Client: The target is the ferredoxin-type protein NapF from Caenispirillum: MSGSPSLGRRRLLGLRKPDTPPPLRPPWAREDDIADRCTRCGDCLTACPEGILKVGTGGFPEVDFRNGSGECTFCGDCATACSKGVFAAPDPDSAATPPFAALVSIGASCLAEAGVMCQSCGDACPERAIRFALVRGGAPRPSLDLDACTACGACVSVCPADAIAIHPLEGAPA

The starting design is an 80-residue minibinder: EVIVRDLDGREVARLPRGDRMLNPYYIEHNIRRAVRRNPELRRRPLTFEHAGRTYTLEFLRGNRARLTVGSKTYEFRIAQ

Predicted starting complex, target first:
């Protein structure tokens, strides 16, 4: 799994290395098209005005929401810069292809789990996808509405405990 | 960046530049972001120009917005 991608053969058998989640690709990039068509040229990284893309494992592009502005604005400049057909085309008039098929999780290091008042992720979320539920005897705890979430990454860099992760859904759509 | 103005022509916000200006994920997300950062934006209609087009943004009851460009009108939620 890590290192060179073993393309096209592997939804193997439960023998994967589950301790490293797969990387998040740039918005509208398809994993199969990364594997099949990406030449590792870096044009998408250079084009991103937010500076959130990095050279990842095997030389392939990955999102790192700790870089640059820390969020995706869905501008599409990365897709426009790619001449290799790695990115889905934009839908001009209707429900667009989602930019990310992603899992966003709030982990146990969240300060609310220790009773500390913190709403930084909710304050940062443009979609208001993070709501805070009252907890008896504790700090309000965040709850994520995955239907509203765009996986833009705005909440990641503002979390003081680094408790928020965004990574692709296992078996994410092609 | 795209400059957002009130009806008096004053700059009140900026949207990020991009090739997918009319993509629903781009426009809805960035309007919601702007309103989250400055809730005062909801009090008056706004305009912005991009690539020779003028966009008008109106805020409606029920946390909704209406974007007009040319003859097209597009409504969306700005909060849940």
């Amino acid at each position: 799994m890590s290192g060179s991608p073993s393309l096209g053969r592997r939804r193997l058998l439960g023998l994967r290395k589950p301790d490293t989640p797969p990387p998040l690709r740039p918005p509208w990039a398809r994993e199969d098209d990364i594997a099949d068509r990406c030449t590792r040229c870096g044009d998408c990284l250079t084009a991103c005005p937010e500076g959130i893309l990095k050279v990842g494992t095997g030389g392939f592009p990955e999102v790192d929401f700790r870089n640059g502005s820390g969020e995706c604005t869905f501008c599409g400049d990365c897709a426009t810069a790619c001449s290799k057909g790695v990115f889905a085309a934009p839908d001009p008039d209707s429900a667009a292809t989602p930019p990310f098929a992603a899992l966003v999780s709030i982990g146990a290091s969240c300060l609310a789990e220790a009773g500390v008042m913190c709403q930084s992720c909710g304050d940062a979320c443009p979609e208001r996808a993070i709501r805070f539920a009252l907890v008896r005897g504790g700090a309000p705890r965040p709850s994520l509405d995955l239907d509203a979430c765009t996986a833009c990454g705005a909440c990641v860099s503002v979390c003081p405990a680094d408790a928020i992760a965004i990574h692709p859904l296992e078996g994410a759509p092609a | 960046e795209v400059i957002v103005r009130d009806l008096d022509g004053r700059e009140v916000a900026r949207l990020p530049r991009g090739d997918r200006m009319l993509n629903p994920y781009y426009i809805e997300h960035n309007i919601r972001r702007a309103v989250r950062r400055n809730p005062e934006l909801r009090r008056r209609p706004l305009t912005f120009e991009h690539a020779g087009r003028t966009y008008t943004l109106e805020f409606l009851r029920g946390n909704r917005a209406r974007l007009t460009v040319g003859s097209k009108t597009y409504e969306f939620r700005i909060a849940q």

How does it sit?

Consultant: It binds mainly through its first helix and the preceding loop. The loop lies along target Thr73 and Cys75. On the helix, Tyr25, Tyr26 and His29 cover a patch including target Phe74, Pro99 and Pro126, while Arg32 and Arg33 pair with target Glu127 and Glu71. All structures and binding effects here are computed and remain untested by experiment.

Client: Suppose Pro24Val/Tyr25Trp were present. Would the design become a poorer binder?

Consultant: No, a better one is predicted, so this becomes the reference. Pro24 only grazes the target, whereas valine rests against target Asp93, Ser94 and Ala95. Tryptophan keeps tyrosine's contacts with target Pro98 and Pro99, reaches Trp28, Phe74 and Thr150, and hydrogen-bonds to the Thr97 backbone. The larger ring plausibly fills this mostly nonpolar patch better, though either substitution could contribute.

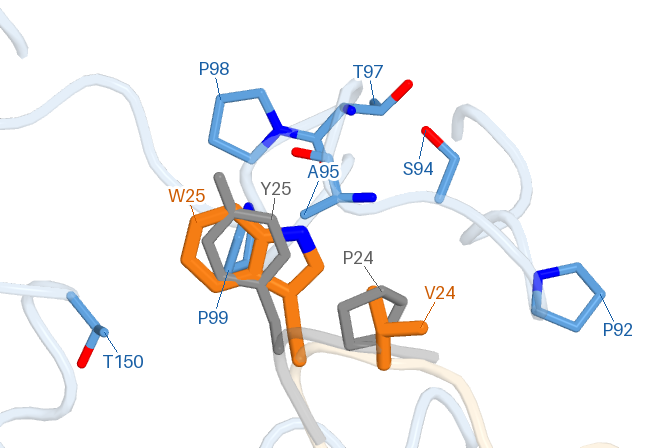
Pro24Val/Tyr25Trp near target Ala95, Pro98 and Pro99, with old side chains gray, new ones orange and target residues blue. Throughout, dashed lines are the polar contacts of just the one model drawn; the text goes by what most predictions agree on, which may be fewer bonds.

Client: Should His29Tyr go into the affinity-maturation round?

Consultant: No, it is predicted to undermine binding. Histidine hydrogen-bonds to both target Glu71 and Glu127. Tyrosine still packs against target Phe74, Pro126 and Cys152, but of those bonds it keeps only the one to Glu71. The smaller ring, with two nitrogens, may fit better between the acids.

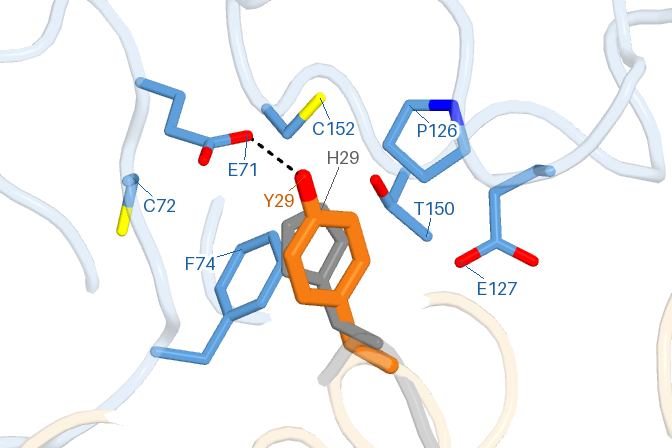
His29Tyr with target Glu71, Phe74, Pro126 and Glu127.

Client: If Pro16Thr were the only difference from the reference, would binding stay the same?

Consultant: No, predicted binding falls sharply. Proline sits against target Thr73, while threonine makes no lasting contact. The binder's Arg17 and Asp19 also lose hydrogen bonds, suggesting that proline's rigidity positions the whole loop.

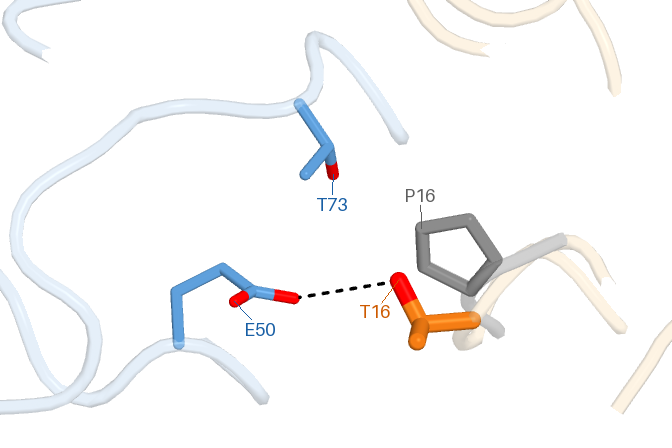
Pro16Thr with target Glu50 and Thr73.

Client: Would the Leu22Tyr/Arg32Lys variant be a stronger or weaker candidate?

Consultant: Weaker, the prediction says. Tyrosine, like leucine, only brushes target Pro92, and lysine retains arginine's packing and its salt bridge to target Glu127. The binder's Arg17, Met21 and Val24 lose contacts, but those at the substituted positions don't explain the decline.

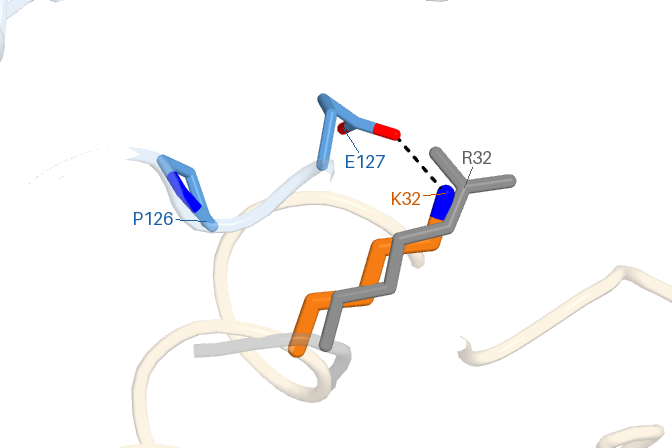
Arg32Lys with target Pro126 and Glu127.

Client: Is Trp25Gln/Lys72Asn neutral for binding?

Consultant: No, it is predicted to be detrimental. Glutamine still touches target Trp28, Phe74 and Pro99, but gives up Ala95, Pro98, Thr150 and the bond to the Thr97 backbone. Uncharged asparagine loses lysine's salt bridge to target Asp93. Either loss could account for the result.

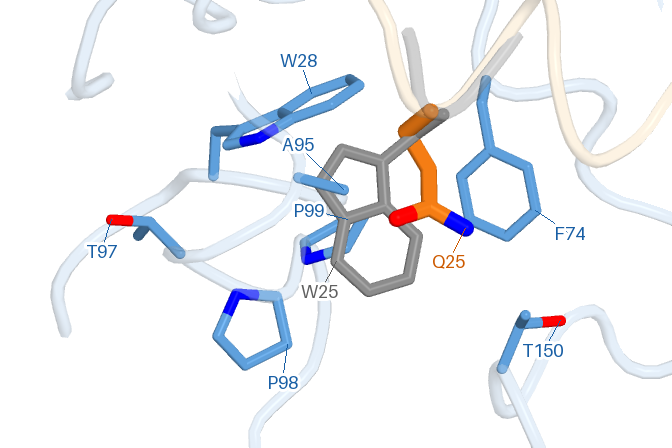
Trp25Gln with target Trp28, Phe74, Pro98 and Pro99.

Client: In the model, does Arg36Ala/Ala79Glu tighten or loosen the complex?

Consultant: It loosens the modeled complex considerably. Arg36 hydrogen-bonds to the backbone of target Gly122, Asp123 and Cys125, which alanine cannot reach. Ala79 nestles against target Glu127 and Arg128, whereas glutamate hardly meets Arg128 and forms no salt bridge. The two effects can't be separated.

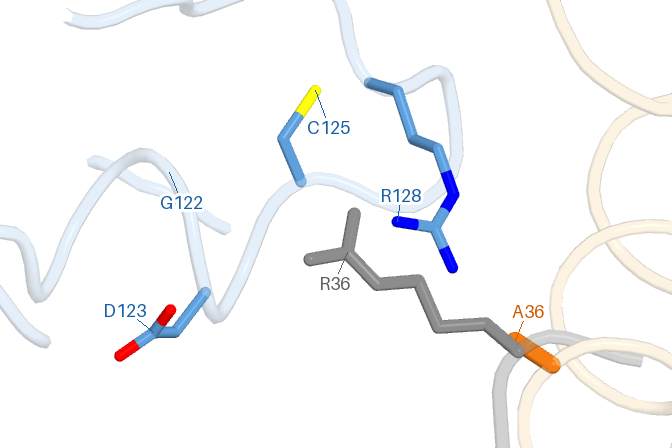
Arg36Ala with target Gly122, Asp123, Cys125 and Arg128.

Client: Suppose we had Pro16Tyr/Ala79Val. Would that be a poorer binder?

Consultant: Yes, a much poorer one by prediction. Tyrosine loses proline's contact with target Thr73, and the binder's Arg17 shifts from target Ala47 and Pro49 to Cys75. Val79 stays against target Arg128, adding a backbone hydrogen bond, but leaves Glu127. Given Pro16Thr, I suspect the missing proline, though valine may share the blame.

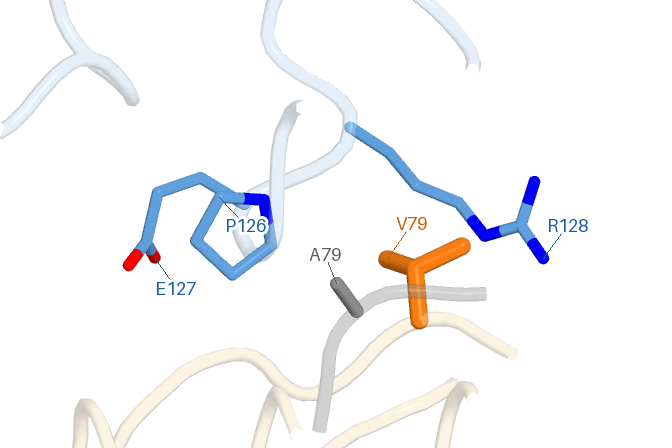
Ala79Val with target Pro126, Glu127 and Arg128.

Client: Does Gly18Glu belong in the maturation round?

Consultant: No, it is expected to damage binding badly. Glycine lies just within reach of target Cys75 and Asp77. Glutamate finds no stable partner, and the binder's Pro16 and Arg17 lose their holds on target Thr73 and Ala47. The loop may need glycine's backbone freedom, and an acid near target Asp77 may be repelled.

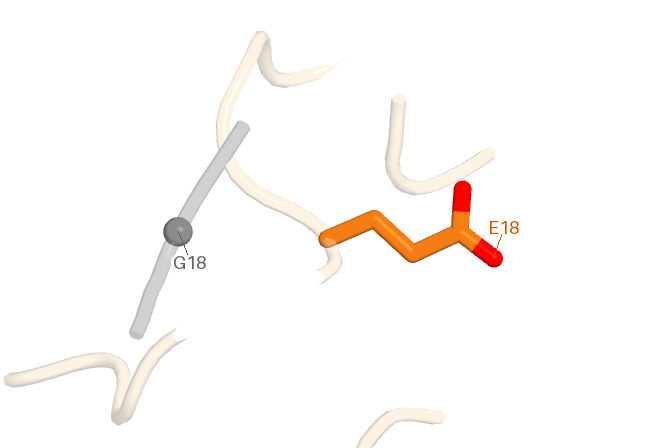
Gly18Glu, with the old binder laid onto the new pose and no target residue close enough to draw.

Client: With Arg17Lys/Asn30Gln as the only difference, would binding hold steady?

Consultant: No, it is predicted to decrease. Arg17 bonds to the backbone of target Ala47, lies against Pro49 and pairs with Asp77. Lysine does none of this despite sharing the charge. Glutamine, one carbon longer than Asn30, loses the hydrogen bond to the backbone of target Thr73. Both positions may depend on exact geometry.

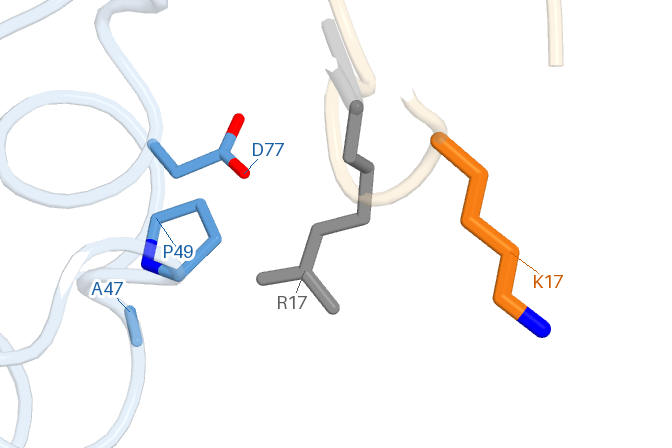
Arg17Lys with target Ala47, Pro49 and Asp77.

Client: Would Arg33Met/Lys72Arg make a stronger or weaker candidate?

Consultant: Far weaker, in the model. Arg33 forms a salt bridge with target Glu71, bonds to the Ala124 backbone and packs against Pro126, while methionine merely skims Glu71. Arg72 preserves lysine's salt bridge to target Asp93, so position 33 is the likelier cause, although it isn't isolated.

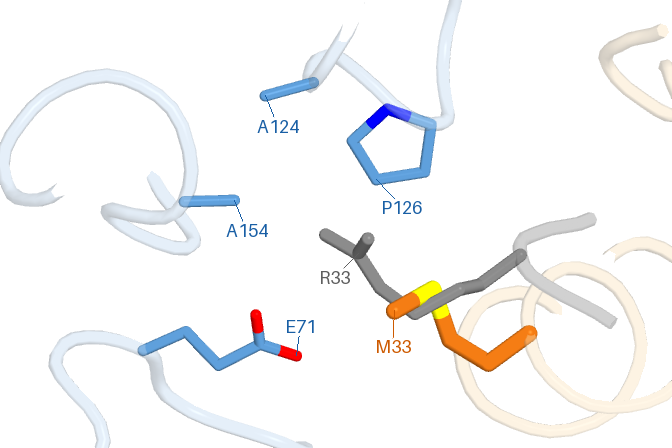
Arg33Met with target Glu71, Ala124 and Pro126.

Client: Is Asp19Ser/Arg36Met a neutral change?

Consultant: No, it is predicted to be beneficial and becomes the new reference. Serine gives up aspartate's contacts with target Thr80, but keeps the backbone pairing with Cys75, adds another hydrogen bond there and removes a negative charge beside Asp77. Methionine trades arginine's hydrogen bonds for packing against target Ala124, Cys125 and Pro126, and removes a positive charge beside Arg128. Relief of repulsion may help at both sites.

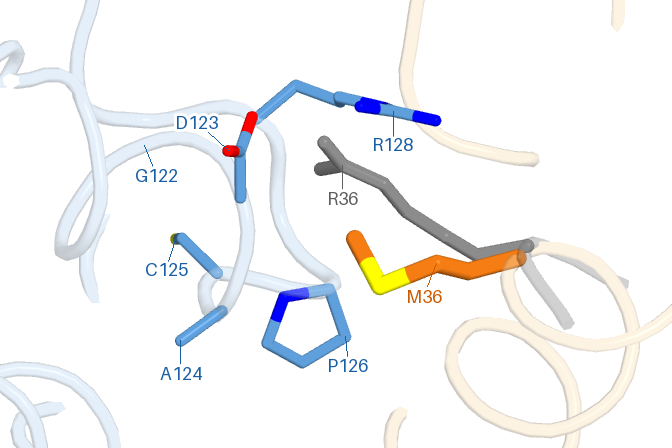
Arg36Met with target Ala124, Cys125, Pro126 and Arg128.

Client: Does Asn30Gln alone tighten or loosen the modeled complex?

Consultant: It loosens it greatly in the prediction. The bond to the backbone of target Thr73 disappears again, and the binder's Pro16, Arg17 and Ser19 lose contacts too. With no other substitution involved, this suggests that the shorter amide helps seat both helix and loop.

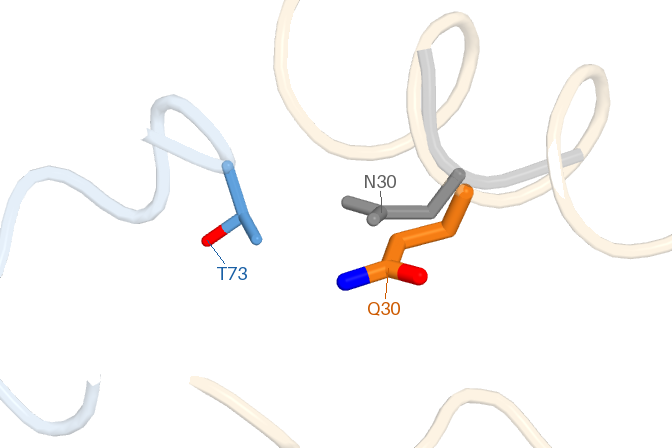
Asn30Gln with target Thr73.

Client: Suppose Tyr26Lys/Met36Ile were present. Would binding be poorer?

Consultant: Yes, predicted binding is far poorer. In the reference, Tyr26 lies against target Phe74 and Cys75, and Met36 against target Ala124 through Pro126. The variant has no reliable placement, so its contacts can't be read. A charged lysine on a nonpolar patch could be responsible, as could the shorter, branched isoleucine.

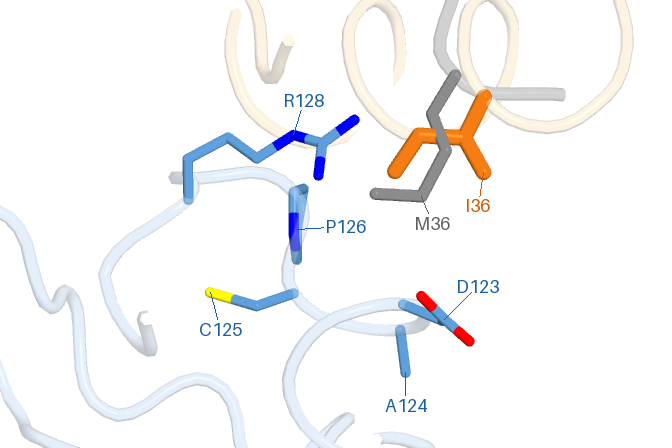
Met36Ile with target Ala124, Cys125 and Pro126.

Client: Should Tyr74Thr go into the maturation round?

Consultant: It is optional, since predicted binding is about the same, and the reference stays. Neither tyrosine nor threonine at this binder strand position holds a steady contact with the target here, which probably explains the tolerance.

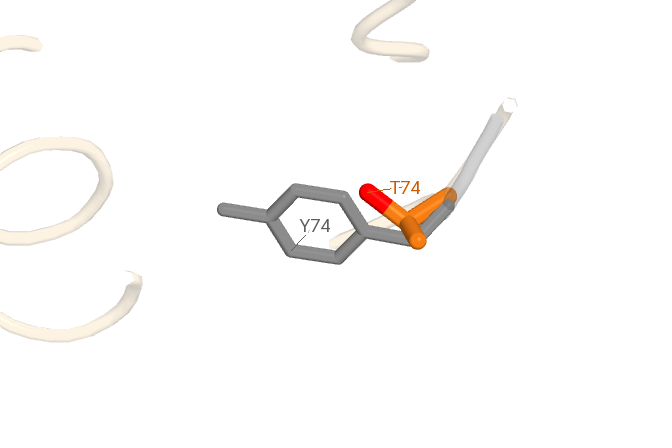
Tyr74Thr, with no target residue close enough to draw.

Client: If Met36Arg were the sole difference, would binding be unchanged?

Consultant: No, it is expected to drop. Arginine regains hydrogen bonds to the backbone of target Gly122 and Cys125, but loses methionine's packing and again sits beside target Arg128. Because Ser19 remains, this isolates an advantage for methionine, plausibly its reach without the like charge. Serine's own contribution is still unknown.

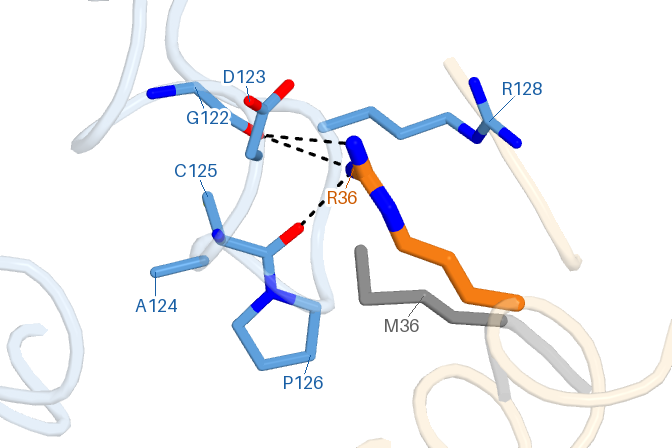
Met36Arg with target Gly122, Cys125, Pro126 and Arg128.

Client: Is Pro16Ser/Tyr26Leu a stronger or weaker candidate?

Consultant: Much weaker, by prediction, and its position on the target is too uncertain to describe. It removes both the proline against target Thr73 and the aromatic ring against target Phe74 and Cys75. Losing Pro16 is already costly alone, so this doesn't establish whether leucine could replace Tyr26.

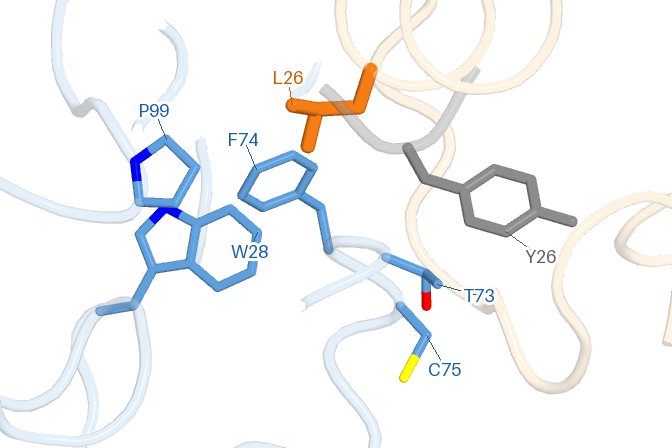
Tyr26Leu with target Trp28, Phe74 and Cys75.

Client: Is Glu28Arg neutral?

Consultant: No, it is predicted to help, and it becomes the reference. The binder's Glu28 has no consistent partner, whereas arginine forms a salt bridge with target Glu127 and a hydrogen bond to the Ala148 backbone. Reversing the charge beside an acid probably outweighs the accompanying loss of binder His29's bond to Glu127.

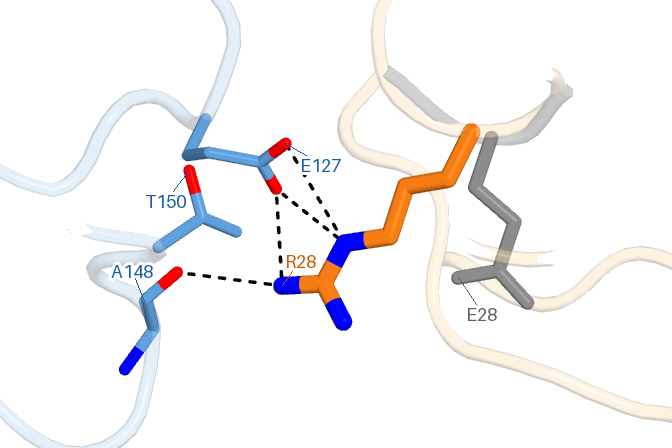
Glu28Arg with target Glu127, Ala148 and Thr150.

Client: Which design is best overall?

Consultant: The one carrying Asp19Ser/Pro24Val/Tyr25Trp/Glu28Arg/Arg36Met. It has a confidently modeled interface and is predicted to bind far better than the starting design.

Its sequence is: EVIVRDLDGREVARLPRGSRMLNVWYIRHNIRRAVMRNPELRRRPLTFEHAGRTYTLEFLRGNRARLTVGSKTYEFRIAQ

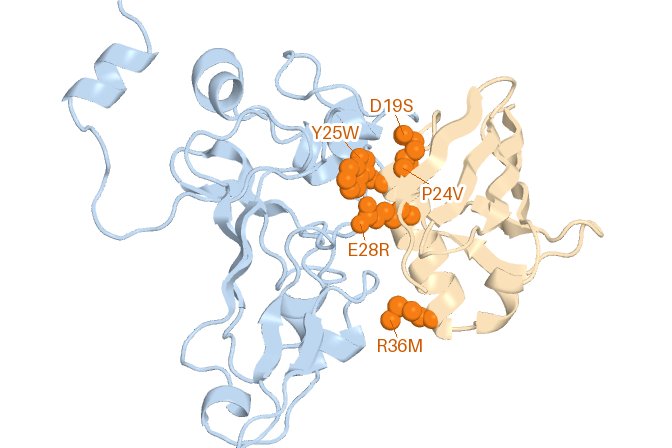
The whole final complex, with the target pale blue, the binder pale orange and side chains that differ from the start as orange spheres.

Client: What does this target want from a binder?

Consultant: The predictions favor a helix with a nonpolar center and well-placed charges around it. Binder Trp25 and Tyr26 cover the patch around target Phe74, with Val24 alongside, although their support comes from paired substitutions. His29 and Asn30 supply compact hydrogen-bonding groups for target Glu71 and the Thr73 backbone. Arginines at binder positions 28 and 33 meet target Glu127 and Glu71, and Arg77 also pairs with Glu127 in the final model. Position 36 favors a long, uncharged methionine against target Pro126.

In the binder's loop, the predictions favor rigid Pro16, Arg17 reaching target Asp77, glycine at 18 and a backbone pairing from position 19 to target Cys75, which serine preserves. They argue against replacing that proline or glycine, enlarging His29 or Asn30, removing the aromatic rings, or putting arginine at position 36, beside the target's own Arg128.